# Mutations in a minibinder against tight junction protein 2

The target is the guanylate kinase-like domain of mouse tight junction protein 2.

Target sequence: GDRADFWRMRGQRSSGGVKKNLRKSREDLAAAVSVSTKFPAYEKVLLREAGFKRPVVLFGPIADIAMERLATELPDLFQTAKTEPKDAGSEKSSGVVRLNTVRQIIEQDKHALLDVTPKAVDLLNYTQWFPIVIFFNPDSRQGVKTIRQRLSPTSNKSSRKLFDQANKLKKTCSHLFTATINVNSANDGWFGSLKDSIQ

Starting binder sequence: NEIPEFIEKGGKISDLDEKERQQLISQIKLFYIFKKYGSFDKYDIDDIKYTEEELNEKAKEFFKEAPKVRKKILKNLDKHGLPVRQ

Predicted starting complex, target first:
């Protein structure tokens, strides 16, 4: 089969709408994976169906903390994709993550941790990368301050801004989320939930 | 299979599951931004509003043409990279 297209693959993955021979379609896609490991088949087949680890994007008020913790505690499974200047030699350019960096991490059999925008997630979905997208839903504005003071006391990031951004993201981009983790600021239970959601 | 066929046969986007509906709308907007400008630098998908009738007609073209455009979008991403959170 070469009938894979963006929404045919999307509907088959989500099982949304219709019960068709999804299992057979997945087997057809897996059988079509014959590309070298240097260039994963993300252009033609789903990464999951080819046995590669999906990229991971974290959103919410502790996303930075969670990202660092995954990379430092589980380095055999996770690696942060470095951010680079958009224009070489620019002193003040917004950063980007190069797709080649993501490919290199996937080739090492790791989840690429991506610090990217919701727009980037849309583009990754359109191009069939289908990252795992986890949203950390805060319990309260004060809860964000409390958990960040405990887990990242040297951070200069505004807890108020992060809380407000999380609420806006929840309202406008929840269709992008693979899973939502309701954070209890009083404990670290979110980390176990995070690992379970990625598995 | 089923979502493209549903729309092709006159099904309405408003009848889709809300998560799938929002995902489709976002993809339709990206398709038309790229088709018109060849890049994603000039417009935000949040600034684009389509009526329900416009969405249903645009979805038909989207499902027909999106596979052809996917390769071009991937090449664009290879060249420009994924935007990082500020």
């Amino acid at each position: 089969g070469d009938r894979a297209d963006f929404w045919r693959m999307r509907g088959q993955r989500s099982s949304g709408g219709v019960k068709k021979n999804l299992r057979k379609s997945r087997e057809d896609l897996a059988a079509a994976v014959s590309v070298s490991t240097k260039f994963p088949a993300y252009e033609k087949v789903l990464l999951r169906e080819a046995g590669f680890k999906r990229p991971v994007v974290l959103f919410g008020p502790i996303a930075d903390i969670a990202m660092e913790r995954l990379a430092t505690e589980l380095p055999d499974l996770f690696q942060t994709a470095k951010t680079e200047p958009k224009d070489a030699g620019s002193e003040k350019s917004s950063g980007v993550v190069r797709l080649n960096t993501v490919r290199q991490i996937i080739e090492q059999d790791k989840h690429a941790l991506l610090d990217v925008t919701p727009k980037a997630v849309d583009l990754l979905n359109y191009t069939q990368w289908f990252p795992i997208v986890i949203f950390f839903n805060p319990d309260s504005r004060q809860g964000v301050k409390t958990i960040r003071q405990r887990l990242s006391p040297t951070s200069n990031k505004s807890s108020r801004k992060l809380f407000d951004q999380a609420n806006k993201l929840k309202k406008t981009c929840s269709h992008l989320f693979t899973a939502t983790i309701n954070v209890n600021s009083a404990n670290d239970g979110w980390f176990g939930s995070l690992k379970d959601s990625i598995q | 299979n089923e979502i493209p066929e549903f729309i092709e046969k006159g099904g309405k986007i408003s009848d889709l599951d809300e998560k799938e509906r929002q995902q489709l709308i976002s993809q339709i907007k990206l398709f038309y931004i790229f088709k018109k400008y060849g890049s994603f630098d000039k417009y935000d998908i949040d600034d684009i509003k389509y009526t329900e009738e416009e969405l249903n007609e645009k979805a038909k073209e989207f499902f027909k043409e999106a596979p052809k455009v996917r390769k071009k979008i991937l090449k664009n991403l290879d060249k420009h990279g994924l935007p990082v959170r500020q």

All structures and binding effects described here are computational predictions, and none has been measured experimentally.

## Trial 1: Met31, Tyr63 and Ile66

With methionine in place of Phe31, tyrosine in place of Phe63 and isoleucine in place of Ala66, the binder's predicted affinity holds steady. Met31 gives up most of the contact that phenylalanine makes with target Tyr126, while Ile66 now rests against that ring and may compensate. Position 63 trades target Trp7 for Ser36. The starting design remains the current lead.

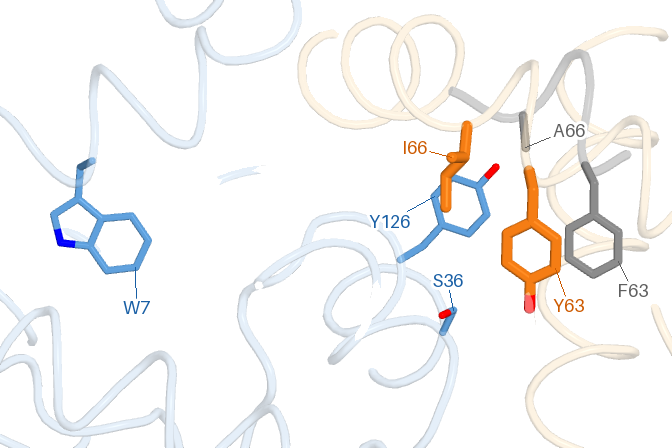
Tyrosine in place of Phe63 and isoleucine in place of Ala66, with old side chains gray, new ones orange and target Trp7, Ser36 and Tyr126 blue. In every panel, a dashed line is a polar contact in that particular model; the discussion ignores those that don't recur across predictions.

## Trial 2: Asn19, Gly62 and Asp80

Introduced together, asparagine in place of Lys19, glycine in place of Phe62 and aspartate in place of His80 are a large setback for predicted binding. The shorter Asn19 loses lysine's hydrogen bond to the target Phe177 backbone and only grazes His175. Gly62 has no side chain to meet target Trp7 and Tyr126. These losses probably outweigh Asp80's new backbone hydrogen bond to target Arg98, although their effects cannot be separated.

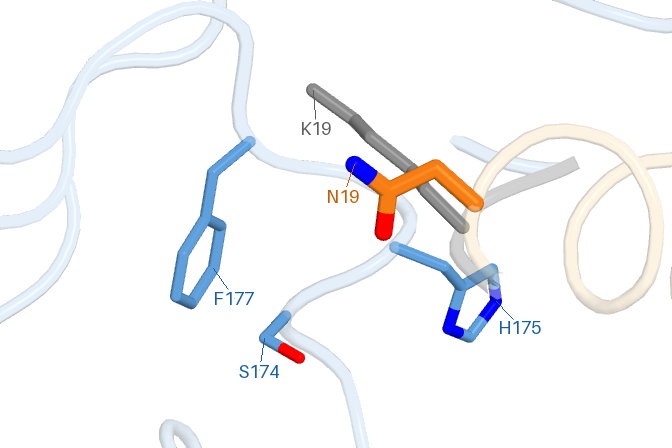
Asparagine in place of Lys19, with target Ser174, His175 and Phe177.

## Trial 3: Lys74

Carrying lysine in place of Leu74, the binder is predicted to match the current lead. Leucine lies against target Glu43, Thr127 and Trp129. Lysine keeps the Thr127 contact and adds a salt bridge to target Asp5 and a hydrogen bond to Gln128, but approaches the like-charged Arg8. Gains and costs may cancel, and the mutation is not kept.

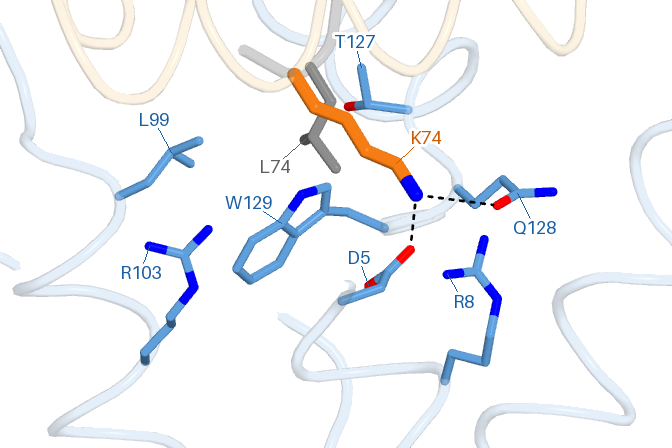
Lysine in place of Leu74, with target Asp5, Arg8, Thr127, Gln128 and Trp129.

## Trial 4: Phe24

Phenylalanine in place of Leu24 gives a worse predicted binder. Leucine touches target Trp7, whereas the larger ring meets Phe39. Binder Gln27 and Phe63 also leave Trp7, but similar losses occur in neutral variants, so the contacts do not clearly explain the decline.

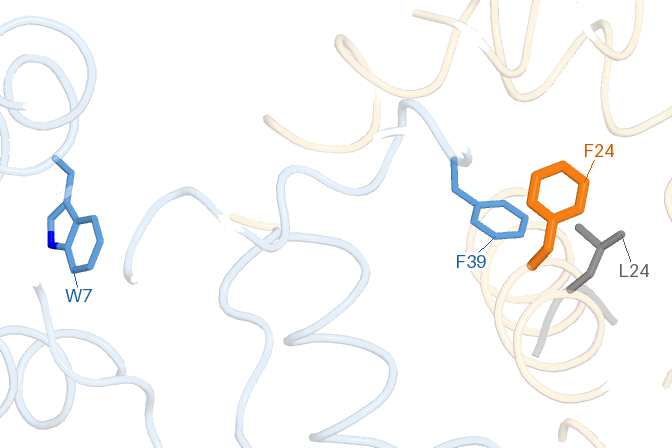
Phenylalanine in place of Leu24, with target Trp7 and Phe39.

## Trial 5: His22, Arg74 and Gln79

The variant with histidine in place of Gln22, arginine in place of Leu74 and glutamine in place of Lys79 is expected to bind about as well as the current lead. Despite a shifted pose, His22 still touches target His175, and the Gln79 backbone still bonds to target Arg98. Arg74 exchanges leucine's contacts with target Glu43 and Trp129 for hydrogen bonds to Gln128 and the Thr127 backbone. The starting design is retained.

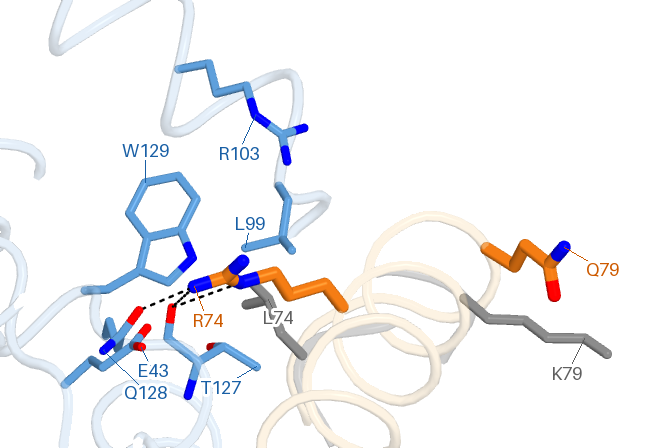
Arginine in place of Leu74 and glutamine in place of Lys79, with target Glu43, Thr127, Gln128 and Trp129.

## Trial 6: Asn70

With asparagine in place of Arg70, predicted affinity rises. From the binder's third helix, arginine extends across target Tyr126, Thr127 and Gln128, while the compact amide touches Tyr126 and hydrogen-bonds to it. The pose shifts, bringing binder Leu30 against the same tyrosine. A better fit around this ring may explain the gain, and the variant becomes the current lead.

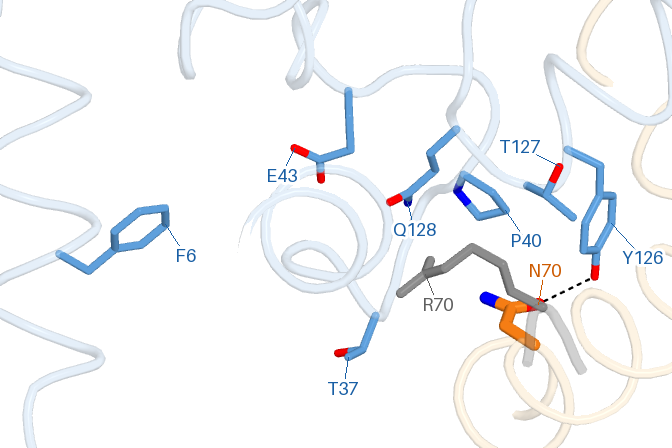
Asparagine in place of Arg70, with target Tyr126, Thr127 and Gln128.

## Trial 7: Asn23 and Glu83

Introduced into this binder, asparagine in place of Gln23 and glutamate in place of Pro83 are a slight improvement for predicted binding. Position 23 only brushes target His175 before and after. In the binder's strand, Glu83 preserves the backbone pairing with target Thr117 and leans on that residue instead of Ala120. The contacts offer no clear cause, and both mutations are carried forward.

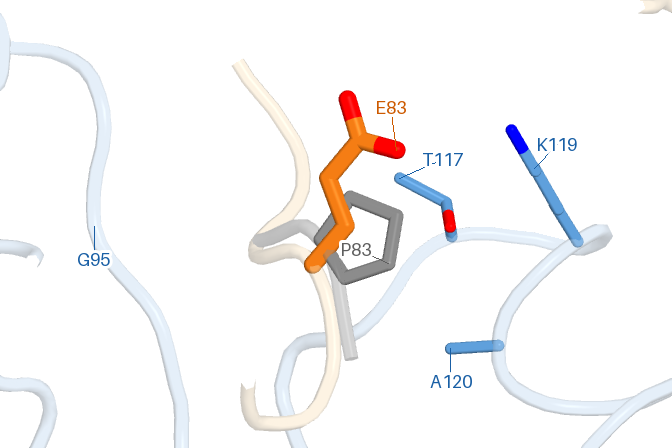
Glutamate in place of Pro83, with target Thr117, Lys119 and Ala120.

## Trial 8: Trp2 and Phe79

Carrying tryptophan in place of Glu2 and phenylalanine in place of Lys79, the binder is essentially unchanged in modelled binding. Position 2 has no lasting target contact in either form, and position 79 still reaches target Arg98 through its backbone. Neither aromatic side chain appears to find a partner, and neither is kept.

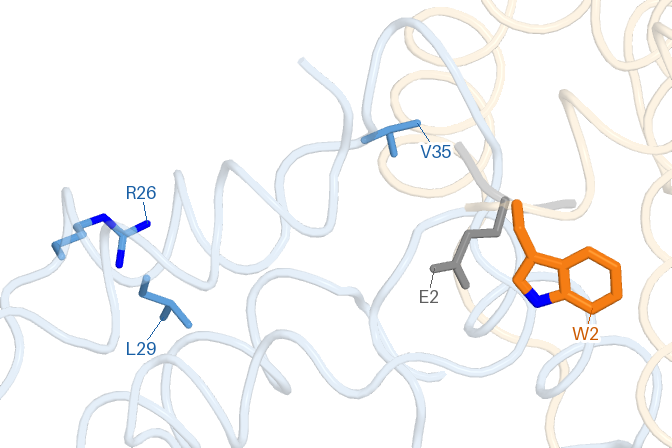
Tryptophan in place of Glu2, with target Arg26, Leu29 and Val35.

## Trial 9: His31, Arg70 and Asn80

Histidine in place of Phe31, arginine in place of Asn70 and asparagine in place of His80 give a slightly better predicted binder. His31 keeps a ring against target Tyr126 and adds a hydrogen bond that phenylalanine's side chain cannot make. The restored Arg70 bonds to that tyrosine's backbone and again reaches target Thr127 and Gln128, while position 80 stays peripheral. Since asparagine is favored at position 70 in trial 6, the preference may depend on the shifted pose, or the other mutations may offset a cost. This variant becomes the current lead.

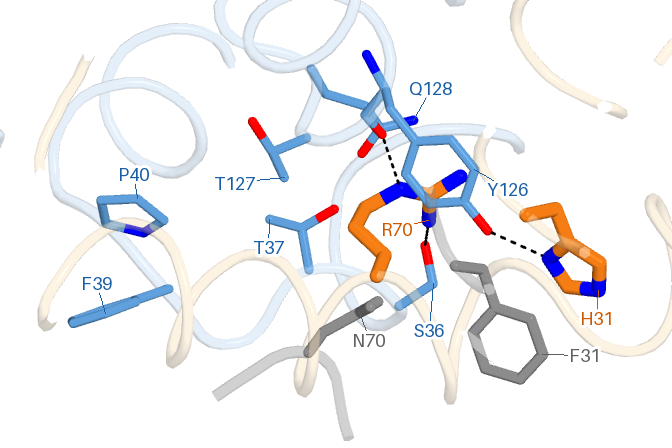
Arginine in place of Asn70 and histidine in place of Phe31, with target Tyr126, Thr127 and Gln128.

## Trial 10: Asp20

The variant with aspartate in place of Glu20 is predicted to bind much like the current lead. Glutamate has no stable partner, whereas aspartate forms a salt bridge with the target's Lys19 in a shifted pose. The pairing may only repay the cost of shedding water, and Glu20 stays.

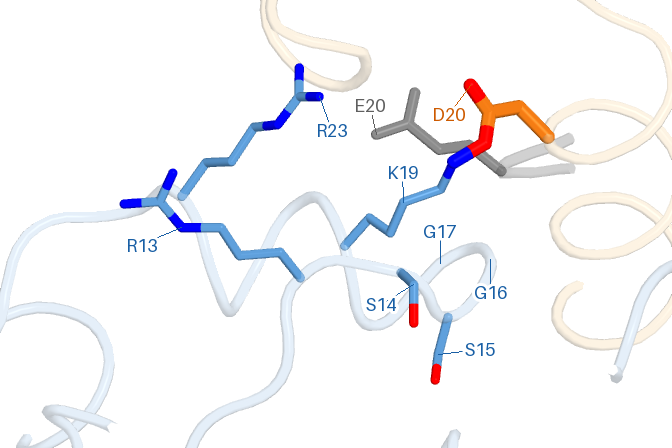
Aspartate in place of Glu20, with target Gly16, Lys19 and Arg23.

## Trial 11: Glu15 and Glu66

With glutamate in place of both Asp15 and Ala66, computed affinity falls sharply. Position 15, previously unengaged, meets target Trp7, while position 66 loses its faint contact with target Tyr126. The pose changes, and binder Lys19 and Gln22 leave target His175. A charge near Tyr126 may be unfavorable, but neither mutation is tested alone.

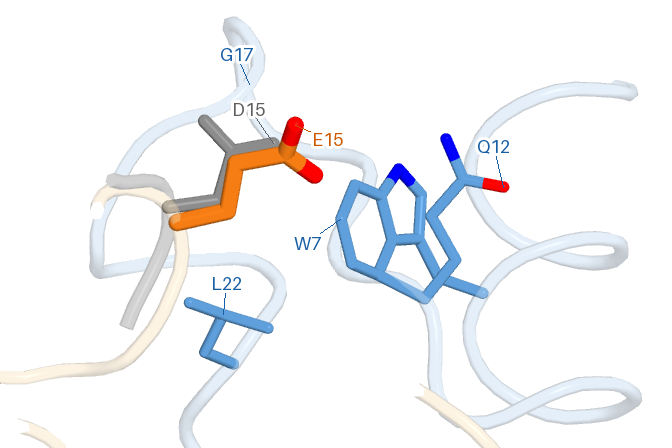
Glutamate in place of Asp15, with the old binder overlaid on the new pose and target Trp7, Gln12, Gly17 and Leu22 shown.

## Trial 12: Leu2 and Pro77

Introduced together, leucine in place of Glu2 and proline in place of Leu77 are neutral for predicted binding. Leu2 finds new contacts at target Arg10 and Leu22. Pro77 keeps target Leu99 and trades Leu123 for Asn100, adding backbone hydrogen bonds. As the pose shifts, binder Leu30 leaves target Leu123 and binder Phe40 leaves target Lys119, perhaps cancelling the gains. The current lead stands.

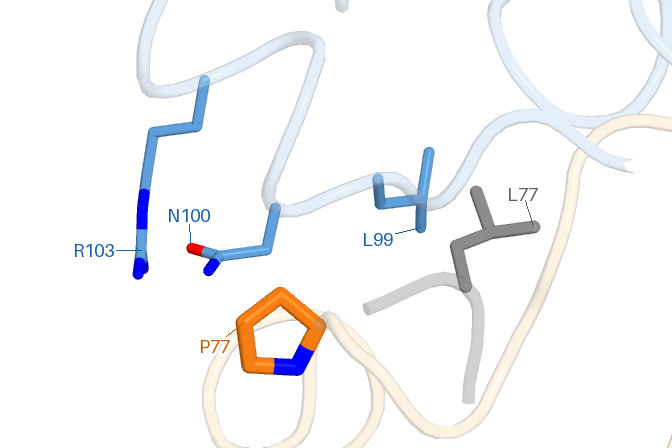
Proline in place of Leu77, with the old binder overlaid on the new pose and target Leu99, Asn100 and Arg103 shown.

## Trial 13: Tyr20 and Pro83

Carrying tyrosine in place of Glu20 and proline in place of Glu83, the binder is impaired in predicted binding. Unlike the unengaged glutamate, Tyr20 settles among target Phe6, Trp7, Val35 and Ala41. Pro83 returns to target Ala120. However, the pose moves, separating binder Lys19 from target His175 and breaking the binder's Lys79 backbone bond to target Arg98. The new contacts may come at the expense of more useful ones.

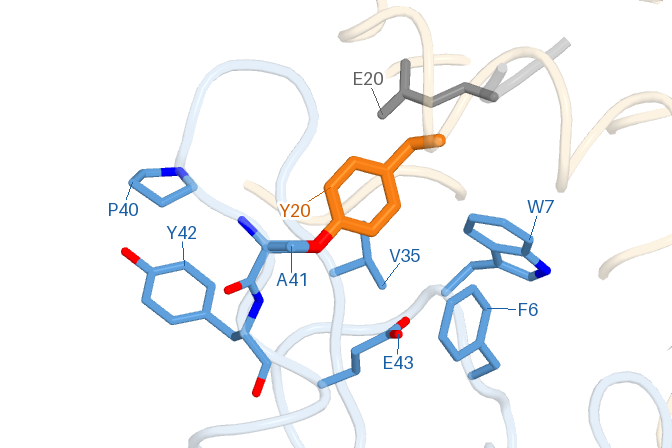
Tyrosine in place of Glu20, with target Phe6, Trp7, Val35, Ala41 and Tyr42.

## Trial 14: Asp20, Gln23 and His80

The variant with aspartate in place of Glu20, glutamine in place of Asn23 and histidine in place of Asn80 is expected to match the current lead. Asp20 gains a salt bridge to target Lys38, and His80 a backbone hydrogen bond to target Arg98. Position 23 gives up its bond to the target His175 backbone and moves to Phe39, possibly offsetting these gains. None of the mutations is kept.

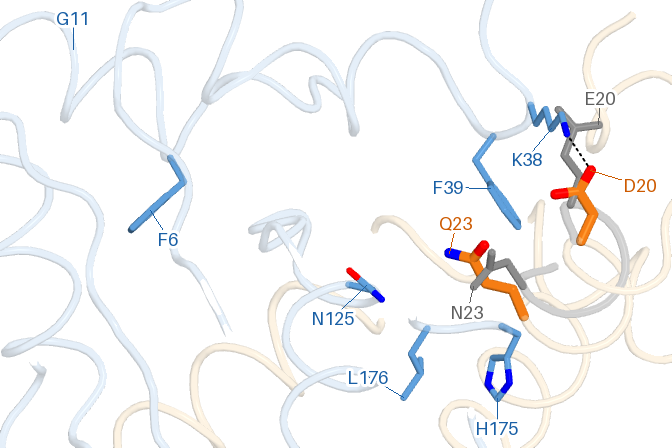
Aspartate in place of Glu20 and glutamine in place of Asn23, with target Lys38, Phe39 and His175.

## Trial 15: Lys2 and Lys85

With lysine in place of both Glu2 and Arg85, modelled affinity holds steady. Position 2 remains unengaged. Lys85 reproduces arginine's contacts, including the salt bridge to target Asp115 and the hydrogen bond to the Leu58 backbone, suggesting that either long, positive side chain fits. The current lead is unchanged.

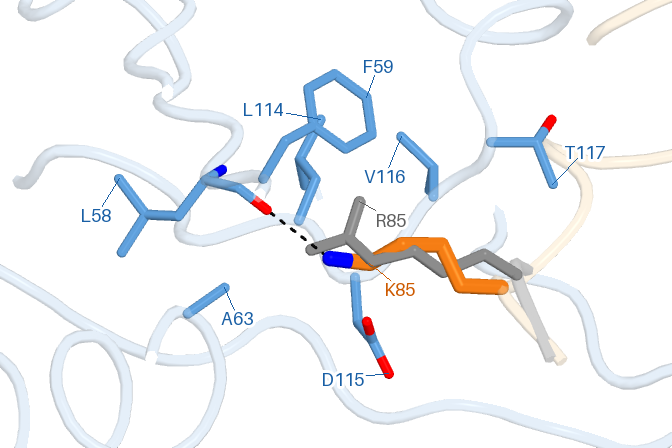
Lysine in place of Arg85, with target Leu58, Phe59, Asp115, Val116 and Thr117.

## Trial 16: Tyr66

Introduced alone, tyrosine in place of Ala66 is a neutral change for predicted binding. Where alanine skims target Tyr126, tyrosine lies against it and Pro40 and bonds to the Tyr126 backbone. Binder Arg70 and Ile73 lose contact with target Gln128 and Thr127, respectively, so the ring may merely redistribute contact. Ala66 stays.

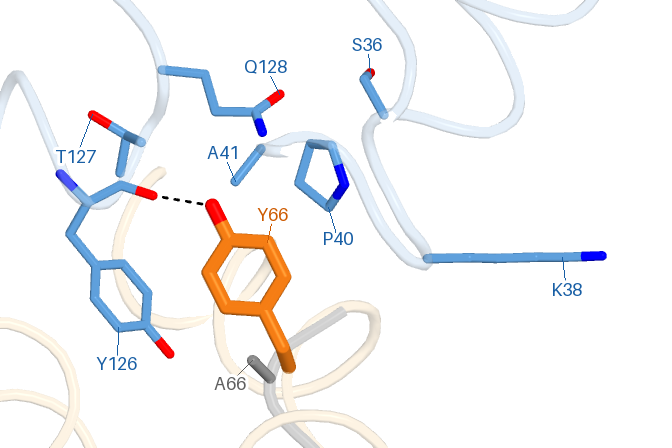
Tyrosine in place of Ala66, with target Pro40, Tyr126, Thr127 and Gln128.

## The final design

The best design comes from trial 9 and is predicted to bind far better than the start. It carries asparagine in place of Gln23, histidine in place of Phe31, asparagine in place of His80 and glutamate in place of Pro83.

Final sequence: NEIPEFIEKGGKISDLDEKERQNLISQIKLHYIFKKYGSFDKYDIDDIKYTEEELNEKAKEFFKEAPKVRKKILKNLDKNGLEVRQ

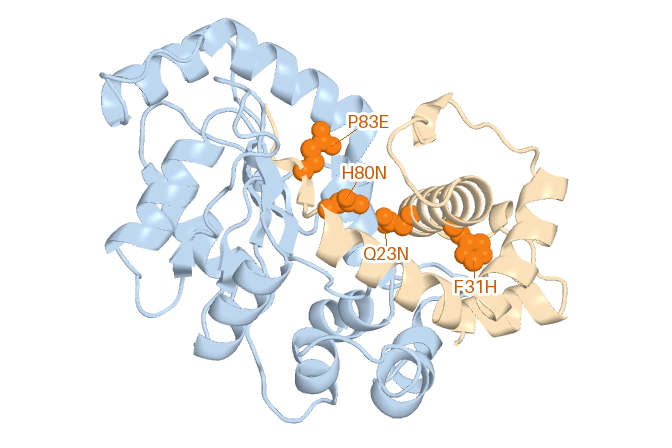
The final complex, with the target pale blue, the binder pale orange and side chains that differ from the start as orange spheres.

## What the predictions favor

The predictions favor a binder strand at positions 82 to 84 that pairs with the backbone of target Gly95, Val97 and Thr117. Hydrophobic Leu82 and Val84 support it, followed by arginine or lysine at position 85 for target Asp115. Binder Leu30, Phe40 and Leu77 supply nonpolar contact with target Leu123, and acidic Asp78 pairs with target Arg103.

Around target Tyr126, the favored binder combines nonpolar Phe62 and Ile73 with side chains that both touch and hydrogen-bond, at positions 27, 31 and 70. At target His175, it uses the long Lys19 and the amides Gln22 and Asn23.

The predictions argue against pulling binder Lys19 away from target His175, a loss shared by both large setbacks. Phenylalanine at binder position 24 is disfavored, while glycine at 62 and glutamate at 66 are suspect, though tested only in combination. Added contacts from binder positions 2 and 20 to the target's N-terminal region come with no predicted gain.